The target is a stabilization protein from Rhizobium: MKIRLTKRSAQQIETILEFIRDSSPTGASNVAARLDAVLTLLKEQPGAGRQTDIPTVRRLAITPYPYVLFYRLTESEVVILRVLHTSRRKAAG

The starting binder is a nanobody: EVQLVESGGGLVQPGGSLRLSCAASGRTFSVLTLAWFRQAPGQEREFVAGIRALGGGTLYADSVRGRFTNSRDNSKNTLYLQMNSLRAEDTAVYYCAAVYIYVGDLLFGPDEYDYWGQGTLVTVSS

Backbone model:
């Protein structure tokens, strides 16, 4: 199973990492490494995320950091749609 | 909308060294998986080296392993290829290629990459 990002999700990740990098370059590196590990997990276990209200879309928390990854699972690939801060998603719960 | 521009090609003697650079546009560089491909006259474009986004690993073609070093500098939006112990068979146009984060085993295929530079010529000759 291969992992791909949309332009939007790639921009969201870059924005997150740049924000962290301004105050903590080491923190940004740690978050980047965790993102890579989560994406590698999804390659091996594409069903690891929780089902959302949209049948083809799943979500997965990027613990221990306050980010959530949303993705679509197709026959041959996982497409990362969004990466958002958890405070922007709390109400949906 | 990622734009890639290669530089650093030229004429070099066998056994020599050369460093290629690929400058990328935009702020998405750290989320790009990047690769070098090369194409000799009359041949298909072949994978040389790749480096994953987000600090992920580097992969090399068997023919260049131990001689070439692929690296990236996210602060300068630049991918580098250090080529040592060059041989006549390394003569080719070298291309930089990119795709947003790709976590798959098929980094070798040119069809896996969405963005390409124009290429830089490397000639290894006496």
């Amino acid at each position: 199973m291969k992992i791909r990002l949309t332009k939007r999700s790639a921009q969201q990740i870059e924005t997150i990492l740049e924000f962290i990098r301004d105050s903590s370059p080491t923190g940004a590196s740690n978050v980047a490494a965790r993102l890579d590990a989560v994406l590698t997990l999804l390659k091996e276990q594409p069903g690891a995320g929780r089902q959302t209200d949209i049948p083809t879309v799943r979500r997965l928390a990027i613990t221990p950091y306050p980010y959530v990854l949303f993705y679509r699972l197709t026959e041959s690939e996982v497409v990362i749609l969004r990466v958002l801060h958890t405070s922007r998603r709390k109400a949906a719960g | 909308e990622v734009q890639l521009v290669e530089s650093g090609g030229g004429l070099v003697q066998p056994g020599g060294s050369l460093r290629l650079s690929c400058a990328a546009s935009g702020r998405t560089f750290s989320v790009l998986t990047l690769a070098w491909f090369r194409q000799a006259p009359g041949q298909e474009r072949e994978f040389v080296a790749g480096i994953r986004a987000l600090g992920g690993g580097t992969l090399y073609a068997d023919s260049v392993r131990g001689r070439f070093t692929n690296s990236r500098d996210n602060s300068k939006n630049t991918l580098y290829l250090q080529m040592n112990s060059l041989r006549a068979e390394d003569t080719a146009v070298y291309y930089c290629a990119a795709v947003y984060i790709y976590v798959g085993d098929l980094l070798f295929g040119p069809d896996e990459y969405d963005y390409w530079g124009q290429g830089t010529l490397v000639t290894v000759s006496s």

The site spans a target strand, Lys2 to Leu5, and helical stretches from Lys7 to Glu18 and Ala32 to Lys43. The nanobody meets it with its three binding loops, CDR1, CDR2 and CDR3. Numbering runs sequentially along each chain, without an antibody scheme. All structures and outcomes here are computed predictions, not measurements.

## Trial 1: Two asparagines

In the binder's CDR3, we begin with tyrosine 102 to asparagine and glycine 104 to asparagine. The originals only graze target Ile3 and Lys43, respectively. Relative to the starting design, the pair seems to leave predicted complex formation about the same, and is not kept.

Asn102 finds no steady partner, while Asn104 still brushes target Lys43. Between them, Val103 shifts its packing from target Lys43 to Leu39.

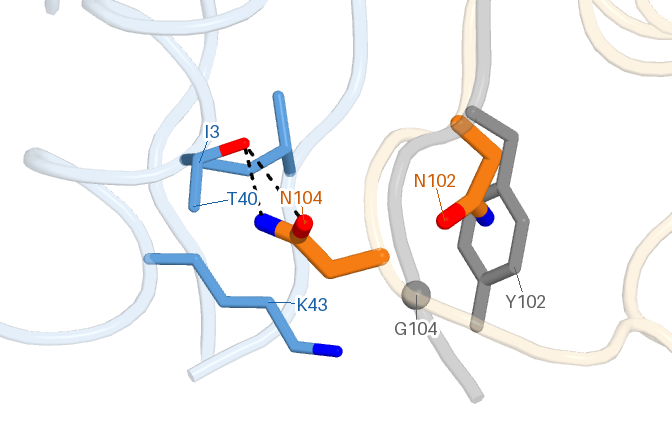
Tyrosine 102 and glycine 104 to asparagine, with old side chains gray, new ones orange, and target Ile3, Thr40 and Lys43 blue. Dashes in these pictures mark polar contacts in a single prediction; the text follows the consensus of the predictions, so the two can differ.

## Trial 2: Hydrophobic changes in each loop

The mutations are threonine 28 to leucine, leucine 54 to phenylalanine and tyrosine 100 to phenylalanine. Thr28 rests on target Gln11, Leu54 on target Ala32, Leu35 and Asp36, and Tyr100 on target Ala10. The combination hurts predicted binding and is dropped.

No reliable pose emerges. Extra bulk or lost hydroxyl groups could be responsible.

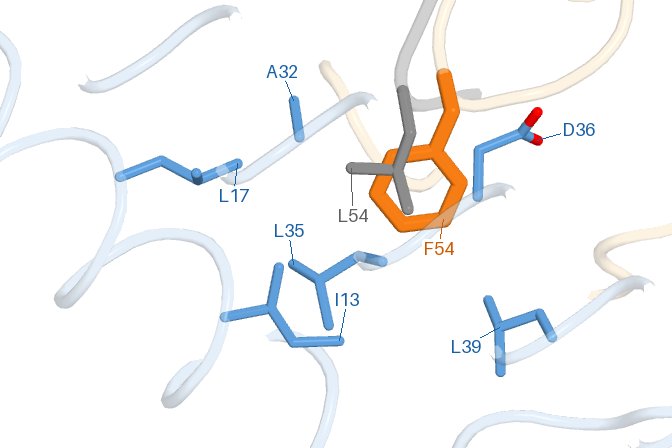
Leucine 54 to phenylalanine, with target residues including Ala32, Leu35 and Asp36.

## Trial 3: An amide and a hydroxyl

Leucine 54 to glutamine changes the CDR2 contact with target Ala32, Leu35 and Asp36. Phenylalanine 108 to tyrosine alters a CDR3 residue with no steady partner. According to the prediction, the binder becomes better at holding the target, making this the current lead.

Gln54 hydrogen-bonds to target Asp36 and Thr40, while Tyr108 stays unengaged. Backbone hydrogen bonds also appear from binder Tyr100 to target Leu5 and from binder Tyr102 to target Ile3. Both the amide's polar partners and this strand pairing plausibly help.

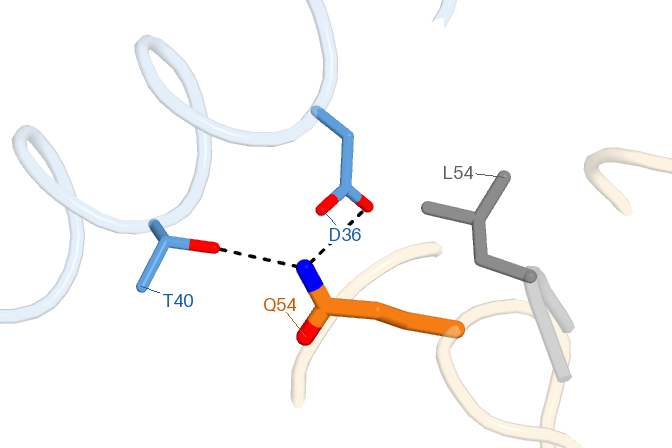
Leucine 54 to glutamine, with target Asp36 and Thr40.

## Trial 4: Bulk and charge along the strand

CDR3 takes valine 99 to tryptophan, isoleucine 101 to aspartate and valine 103 to arginine. Val99 grazes target Arg4, and Ile101 lies against target Lys2 and Arg4. Val103 bonds to the backbone of target Ile3 and nestles against Ile3 and Lys43. Relative to the current lead, these mutations strongly disfavor predicted complex formation.

The variant cannot be placed confidently. Charged groups may suit this packing poorly, and Arg103 could repel target Lys43.

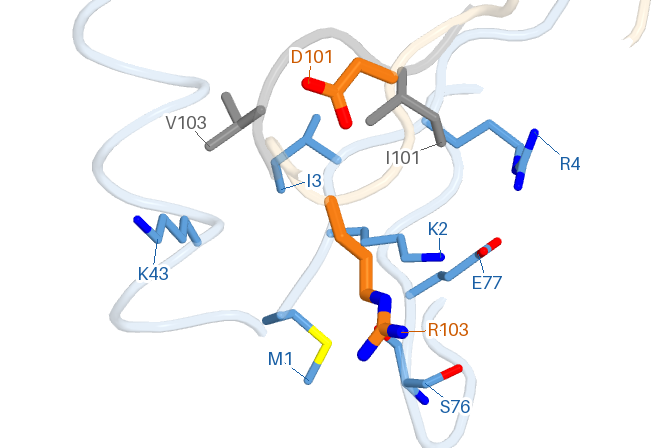
Valine 103 to arginine and isoleucine 101 to aspartate, with target residues including Lys2, Ile3, Arg4 and Lys43.

## Trial 5: Positions 54, 102 and 103

Glutamine 54 to leucine joins tyrosine 102 to alanine and valine 103 to aspartate. Gln54 and Tyr102 both hydrogen-bond to target Asp36, Tyr102 also covers target Leu5 and Leu39, and Val103 meets target Ile3 and Lys43. Computed binding suffers badly, so the lead stays.

Without a dependable pose, the cause is uncertain. A carboxylate against hydrophobic target Ile3 is one candidate.

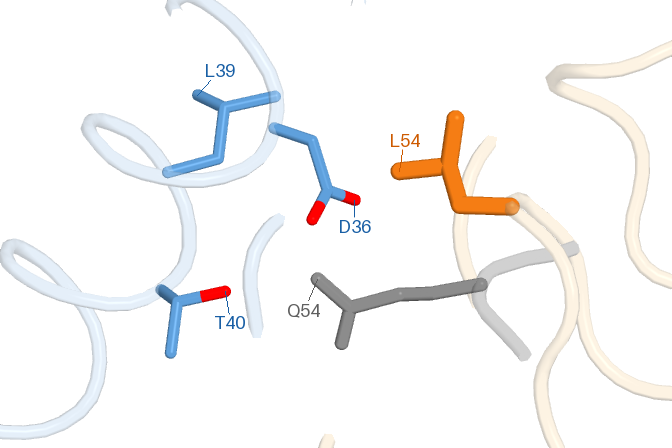
Glutamine 54 to leucine, with target Asp36, Leu39 and Thr40.

## Trial 6: A charge reversal and an isomer

Arginine 27 to glutamate replaces a CDR1 residue that salt-bridges to target Glu18 and hydrogen-bonds to Thr15. Isoleucine 101 to leucine reshapes the contact with target Lys2 and Arg4. The binder is predicted to be far worse at holding the target.

Its placement becomes uncertain. Glu27 would probably repel target Glu18, though leucine's different branching may matter too.

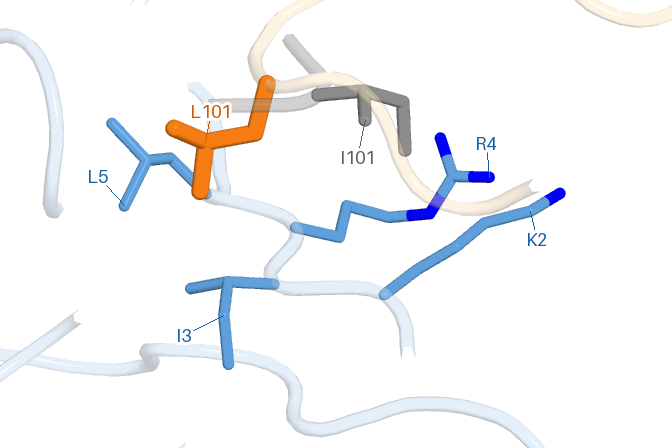
Isoleucine 101 to leucine, with target Lys2 through Leu5.

## Trial 7: Around target Leu5

Next come valine 31 to isoleucine and tyrosine 102 to glutamine. Val31, in CDR1, touches target Leu5 and Ala10, while Tyr102's side chain reaches target Leu5, Asp36 and Leu39. Against the current lead, modelled complex formation is much less favorable.

There is no trustworthy pose to inspect. Isoleucine may crowd a snug spot, or glutamine may be too polar for the target leucines.

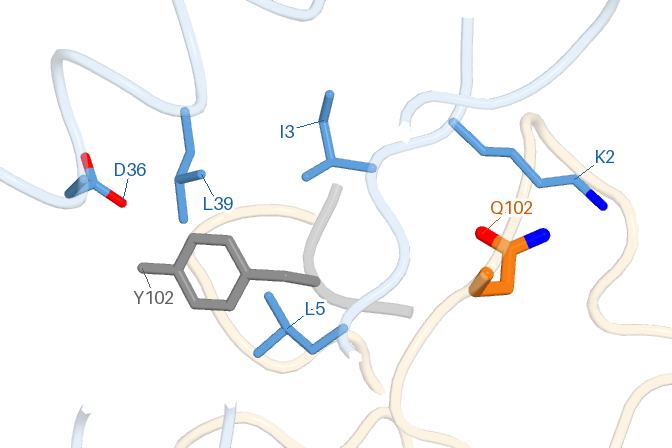
Tyrosine 102 to glutamine, with target residues including Leu5, Asp36 and Leu39.

## Trial 8: Aliphatic swaps in CDR3

Isoleucine 101 to alanine shortens the side chain lying on target Lys2 and Arg4, and leucine 107 to isoleucine alters one that skims Lys2. Together they sharply hurt predicted binding.

No convincing complex forms in the model. Losing Ile101's packing seems the likelier cause, given how little Leu107 touches.

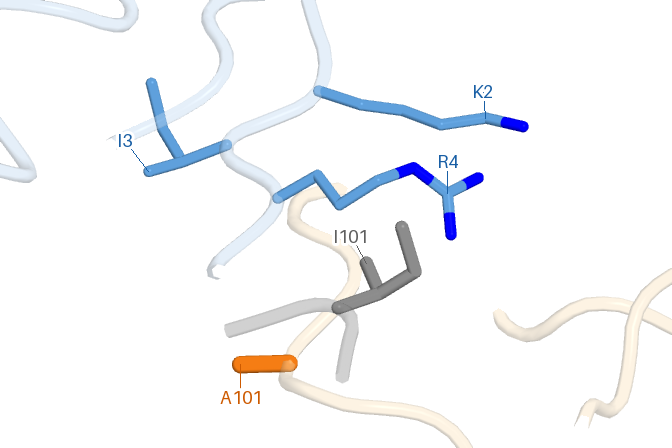
Isoleucine 101 to alanine, with target Lys2, Ile3 and Arg4.

## Trial 9: Moving a negative charge

CDR3 receives leucine 107 to glutamate and aspartate 111 to serine. Leu107 skims target Lys2, and Asp111 has no lasting contact. The prediction has the binder holding the target better, and both mutations enter the current lead.

Glu107 packs against target Lys2 and forms a salt bridge with it, while Ser111 remains unengaged. The charge pairing is a plausible explanation, although it is not tested alone.

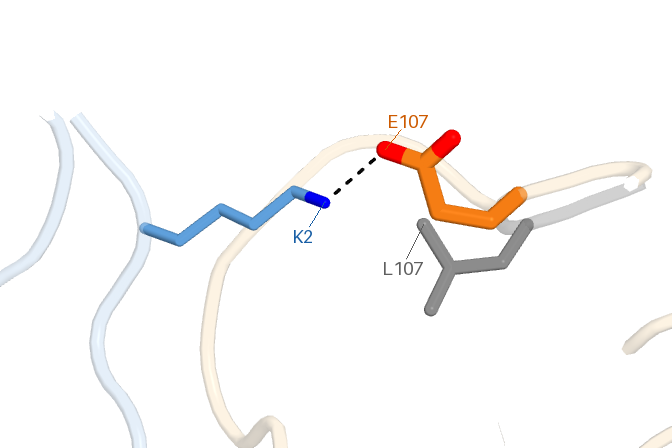
Leucine 107 to glutamate, with target Lys2.

## Trial 10: Positions 27, 54 and 103

This trial combines arginine 27 to isoleucine, glutamine 54 to lysine and valine 103 to glutamine. Arg27 contacts target Glu14, Thr15 and Glu18; Gln54 bonds to target Asp36 and Thr40; Val103 sits against target Ile3 and Lys43. Compared with the current lead, the set strongly disfavors predicted complex formation.

The pose is unresolved. Isoleucine cannot make arginine's salt bridge, which may be one of several costs.

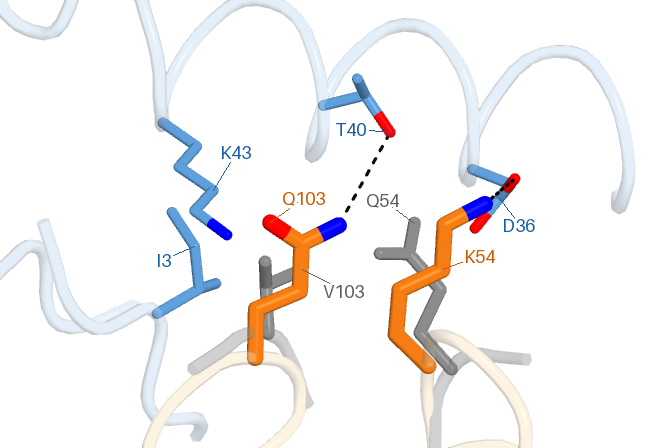
Valine 103 to glutamine and glutamine 54 to lysine, with target Ile3, Asp36, Thr40 and Lys43.

## Trial 11: CDR1 neighbors and position 115

Serine 30 to asparagine and valine 31 to tyrosine accompany tyrosine 115 to phenylalanine in CDR3. Ser30 brushes target Glu14, Val31 rests on target Leu5, and Tyr115 has no regular partner. Modelled binding falls steeply.

No pose is reliable, but as in trial 7, a larger residue at 31 may not fit.

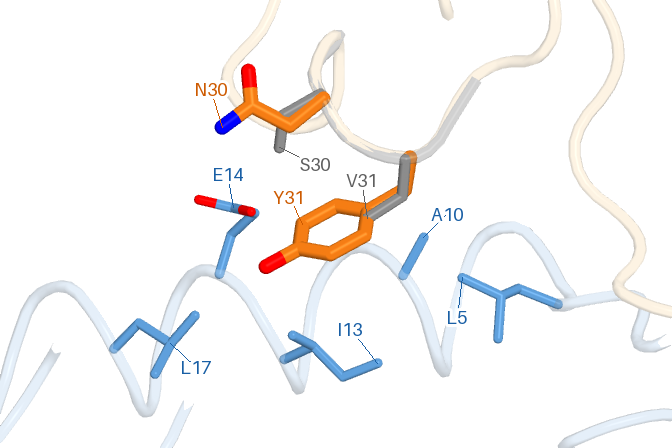
Valine 31 to tyrosine and serine 30 to asparagine, with target residues including Leu5, Ala10, Ile13 and Glu14.

## Trial 12: Positions 54, 99 and 102

Glutamine 54 to leucine and tyrosine 102 to alanine return, now with valine 99 to threonine. Gln54 bonds to target Asp36 and Thr40, Tyr102 contacts target Ile3, Asp36 and Leu39, and Val99 grazes target Arg4. The binder is predicted to hold the target better, and becomes the current lead.

Leu54 again covers target Ala32, Leu35 and Asp36. Ala102 keeps the backbone bond to target Ile3 and touches Leu5, while Thr99 still only grazes target Arg4. Binder Arg52 gains a salt bridge to target Asp36, although binder Glu107 loses its own to target Lys2.

Removing the hydrogen bonds to that aspartate may free it for arginine. The result also casts suspicion on Asp103 in trial 5, though the backgrounds differ.

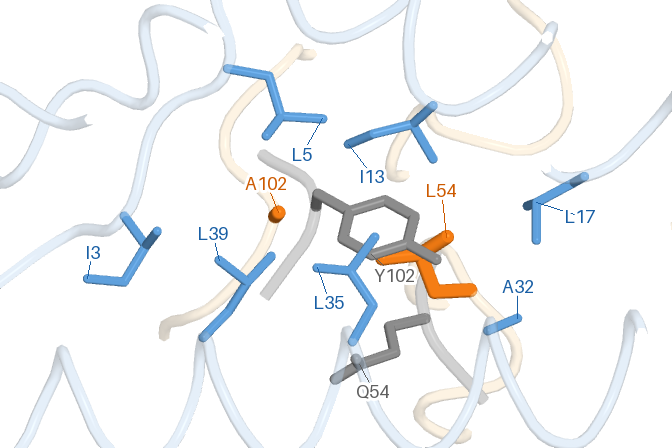
Glutamine 54 to leucine and tyrosine 102 to alanine, with target residues including Ile3, Leu5, Ala32 and Leu35.

## Trial 13: Two arginines and a tyrosine

The mutations are arginine 27 to glutamine, arginine 52 to lysine and tyrosine 100 to glutamine. The arginines pair with target Glu18 and Asp36, respectively, and Tyr100 lies across target Leu5, Lys7 and Ala10. Relative to the current lead, predicted complex formation is heavily disfavored.

The model settles on no clear pose. Weaker charge pairing and lost aromatic packing could both contribute.

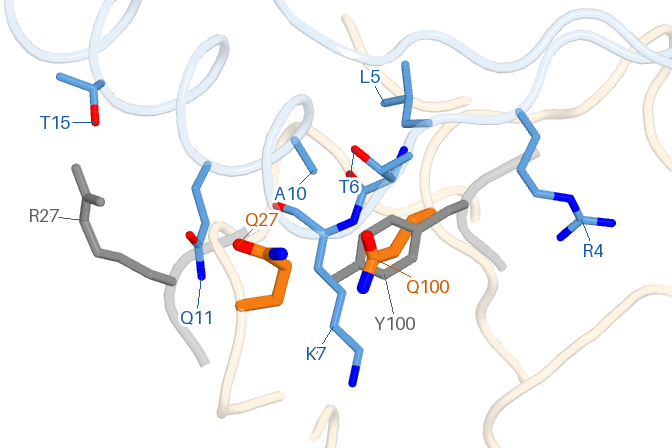
Tyrosine 100 and arginine 27 to glutamine, with target residues including Leu5, Lys7, Ala10 and Thr15.

## Trial 14: Two reversions and a glycine

Threonine 99 to valine and serine 111 to aspartate restore starting residues, alongside glycine 104 to aspartate. Thr99 lightly touches target Arg4, Gly104 brushes target Lys43, and Ser111 has no steady partner. The changes greatly hurt computed binding.

The pose is uncertain, and such faint contacts do not explain the loss. Added negative charge might alter CDR3's shape.

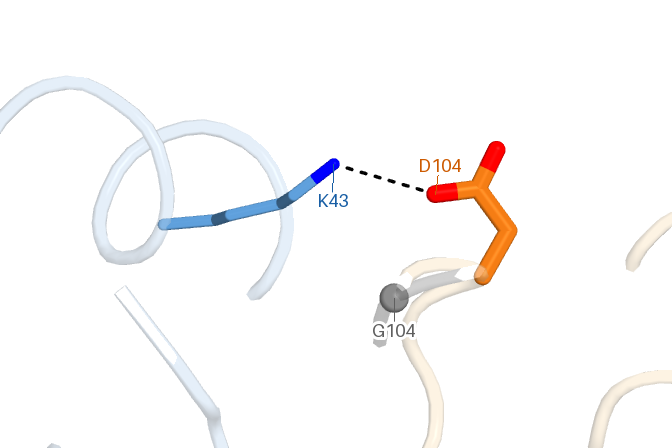
Glycine 104 to aspartate, with target Lys43.

## Trial 15: Arginine, histidine and lysine

Serine 30 to arginine comes with alanine 102 to histidine and valine 103 to lysine. Ser30 hydrogen-bonds to target Glu14, Ala102 meets target Ile3 and Leu5, and Val103 fits among target Ile3, Leu39, Thr40 and Lys43. According to the prediction, the binder holds the target far less well.

Arg30 gains a salt bridge to target Glu14 but approaches the target's like-charged Arg21. His102 hydrogen-bonds to target Asp36. Lys103 retains only packing with target Lys43, losing the backbone bond to Ile3. The new polar contacts apparently cannot offset the repulsion and lost fit.

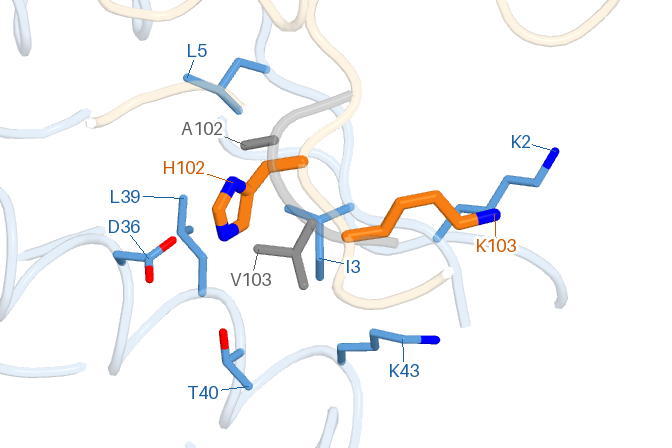
Valine 103 to lysine and alanine 102 to histidine, with target residues including Ile3, Asp36, Leu39 and Lys43.

## Trial 16: Nonpolar swaps in CDR3

Alanine 102 to valine enlarges the residue beside target Ile3 and Leu5. Tyrosine 108 to leucine changes an unengaged position, and tyrosine 115 to tryptophan one that grazes target Lys7. Predicted complex formation seems essentially unaffected, so the current lead stays.

Val102 keeps the backbone bond and adds packing on target Ile3, while binder Val103 loses touch with target Thr40. Neither Leu108 nor Trp115 makes steady contact, which may explain their tolerance.

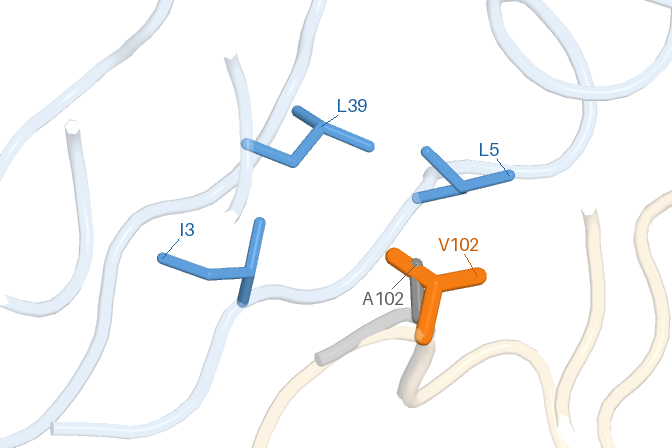
Alanine 102 to valine, with target Ile3, Leu5 and Leu39.

## Trial 17: Aromatics in CDR2

Arginine 52 to tyrosine replaces the salt-bridge partner of target Asp36, and leucine 54 to phenylalanine enlarges the residue on target Ala32, Leu35 and Asp36. The pair hurts predicted binding.

Phe54 trades target Ala32 for Ile13 and Leu39, but Tyr52 finds no stable contact. The ring's wider reach probably fails to repay the lost salt bridge.

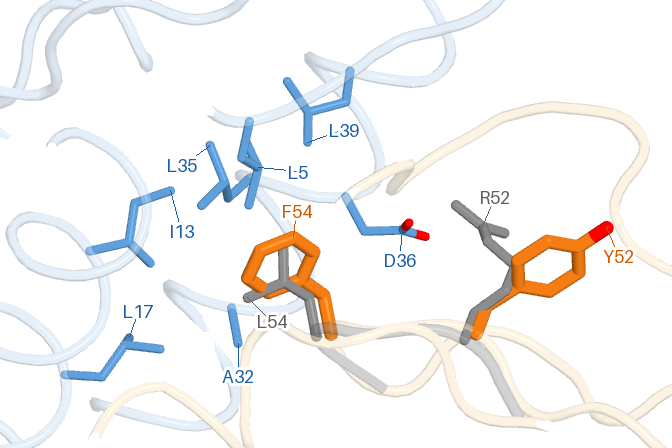
Leucine 54 to phenylalanine and arginine 52 to tyrosine, with target residues including Ile13, Leu35, Asp36 and Leu39.

## Trial 18: Neighbors on the strand

Isoleucine 101 to valine trims the residue against target Lys2 and Arg4, while alanine 102 to asparagine changes the one beside target Ile3 and Leu5. The binder is predicted to be much worse at holding the target.

Val101 keeps its partners, but Asn102 retains only the backbone bond to target Ile3. Binder Tyr100 and Val103 lose their backbone bonds, suggesting loosened strand pairing. Asn102 is tolerated in trial 1's different background, so it may not be solely responsible.

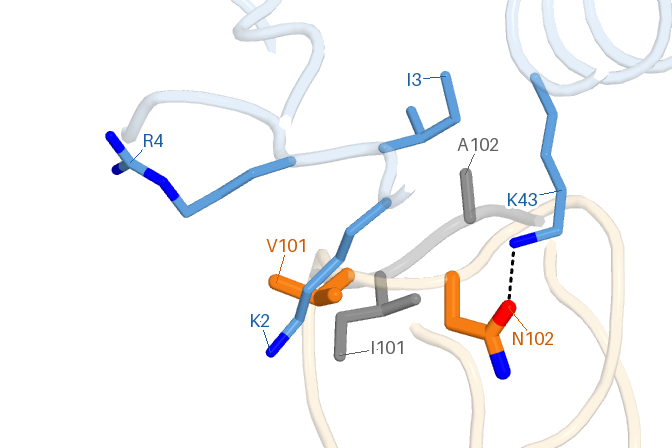
Isoleucine 101 to valine and alanine 102 to asparagine, with target Lys2, Ile3, Arg4 and Lys43.

## What this target wants

The best design comes from trial 12 and is predicted to bind far better than the start: EVQLVESGGGLVQPGGSLRLSCAASGRTFSVLTLAWFRQAPGQEREFVAGIRALGGGTLYADSVRGRFTNSRDNSKNTLYLQMNSLRAEDTAVYYCAATYIAVGDLEYGPSEYDYWGQGTLVTVSS

It carries valine 99 to threonine, tyrosine 102 to alanine, leucine 107 to glutamate, phenylalanine 108 to tyrosine and aspartate 111 to serine.

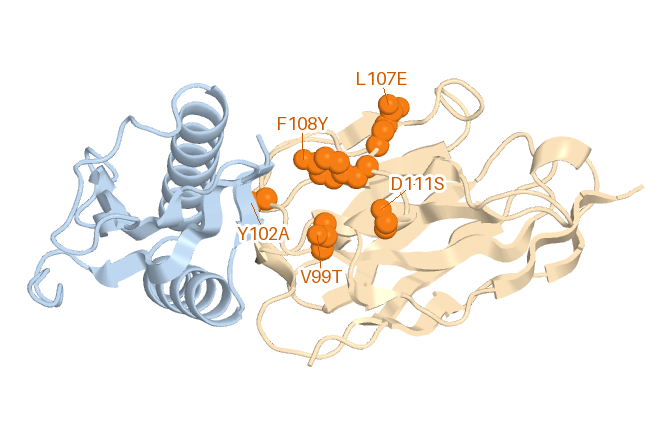
The final complex, with the target pale blue, the binder pale orange and side chains that differ from the start as orange spheres.

The predictions favor a CDR3 whose backbone pairs with target Ile3 and Leu5, supported by aromatic Tyr100, branched hydrophobic Ile101 and Val103, and a small nonpolar residue at 102. Against the helices, they favor compact binder Val31 and Leu54, with glutamine a context-dependent alternative at 54.

Complementary charges surround this core. Binder Arg27 and Arg52 pair with target Glu18 and Asp36, while binder Glu1, Glu112 and Asp114 pair with target Lys7, Lys2 and Arg4, respectively. Binder Ser30 adds a hydrogen bond to target Glu14.

Because every trial combines mutations, individual preferences remain inferences. Still, the predictions favor keeping Ile101 and both arginines, and avoiding extra bulk at 31, phenylalanine at 54, and polar or charged side chains at 103.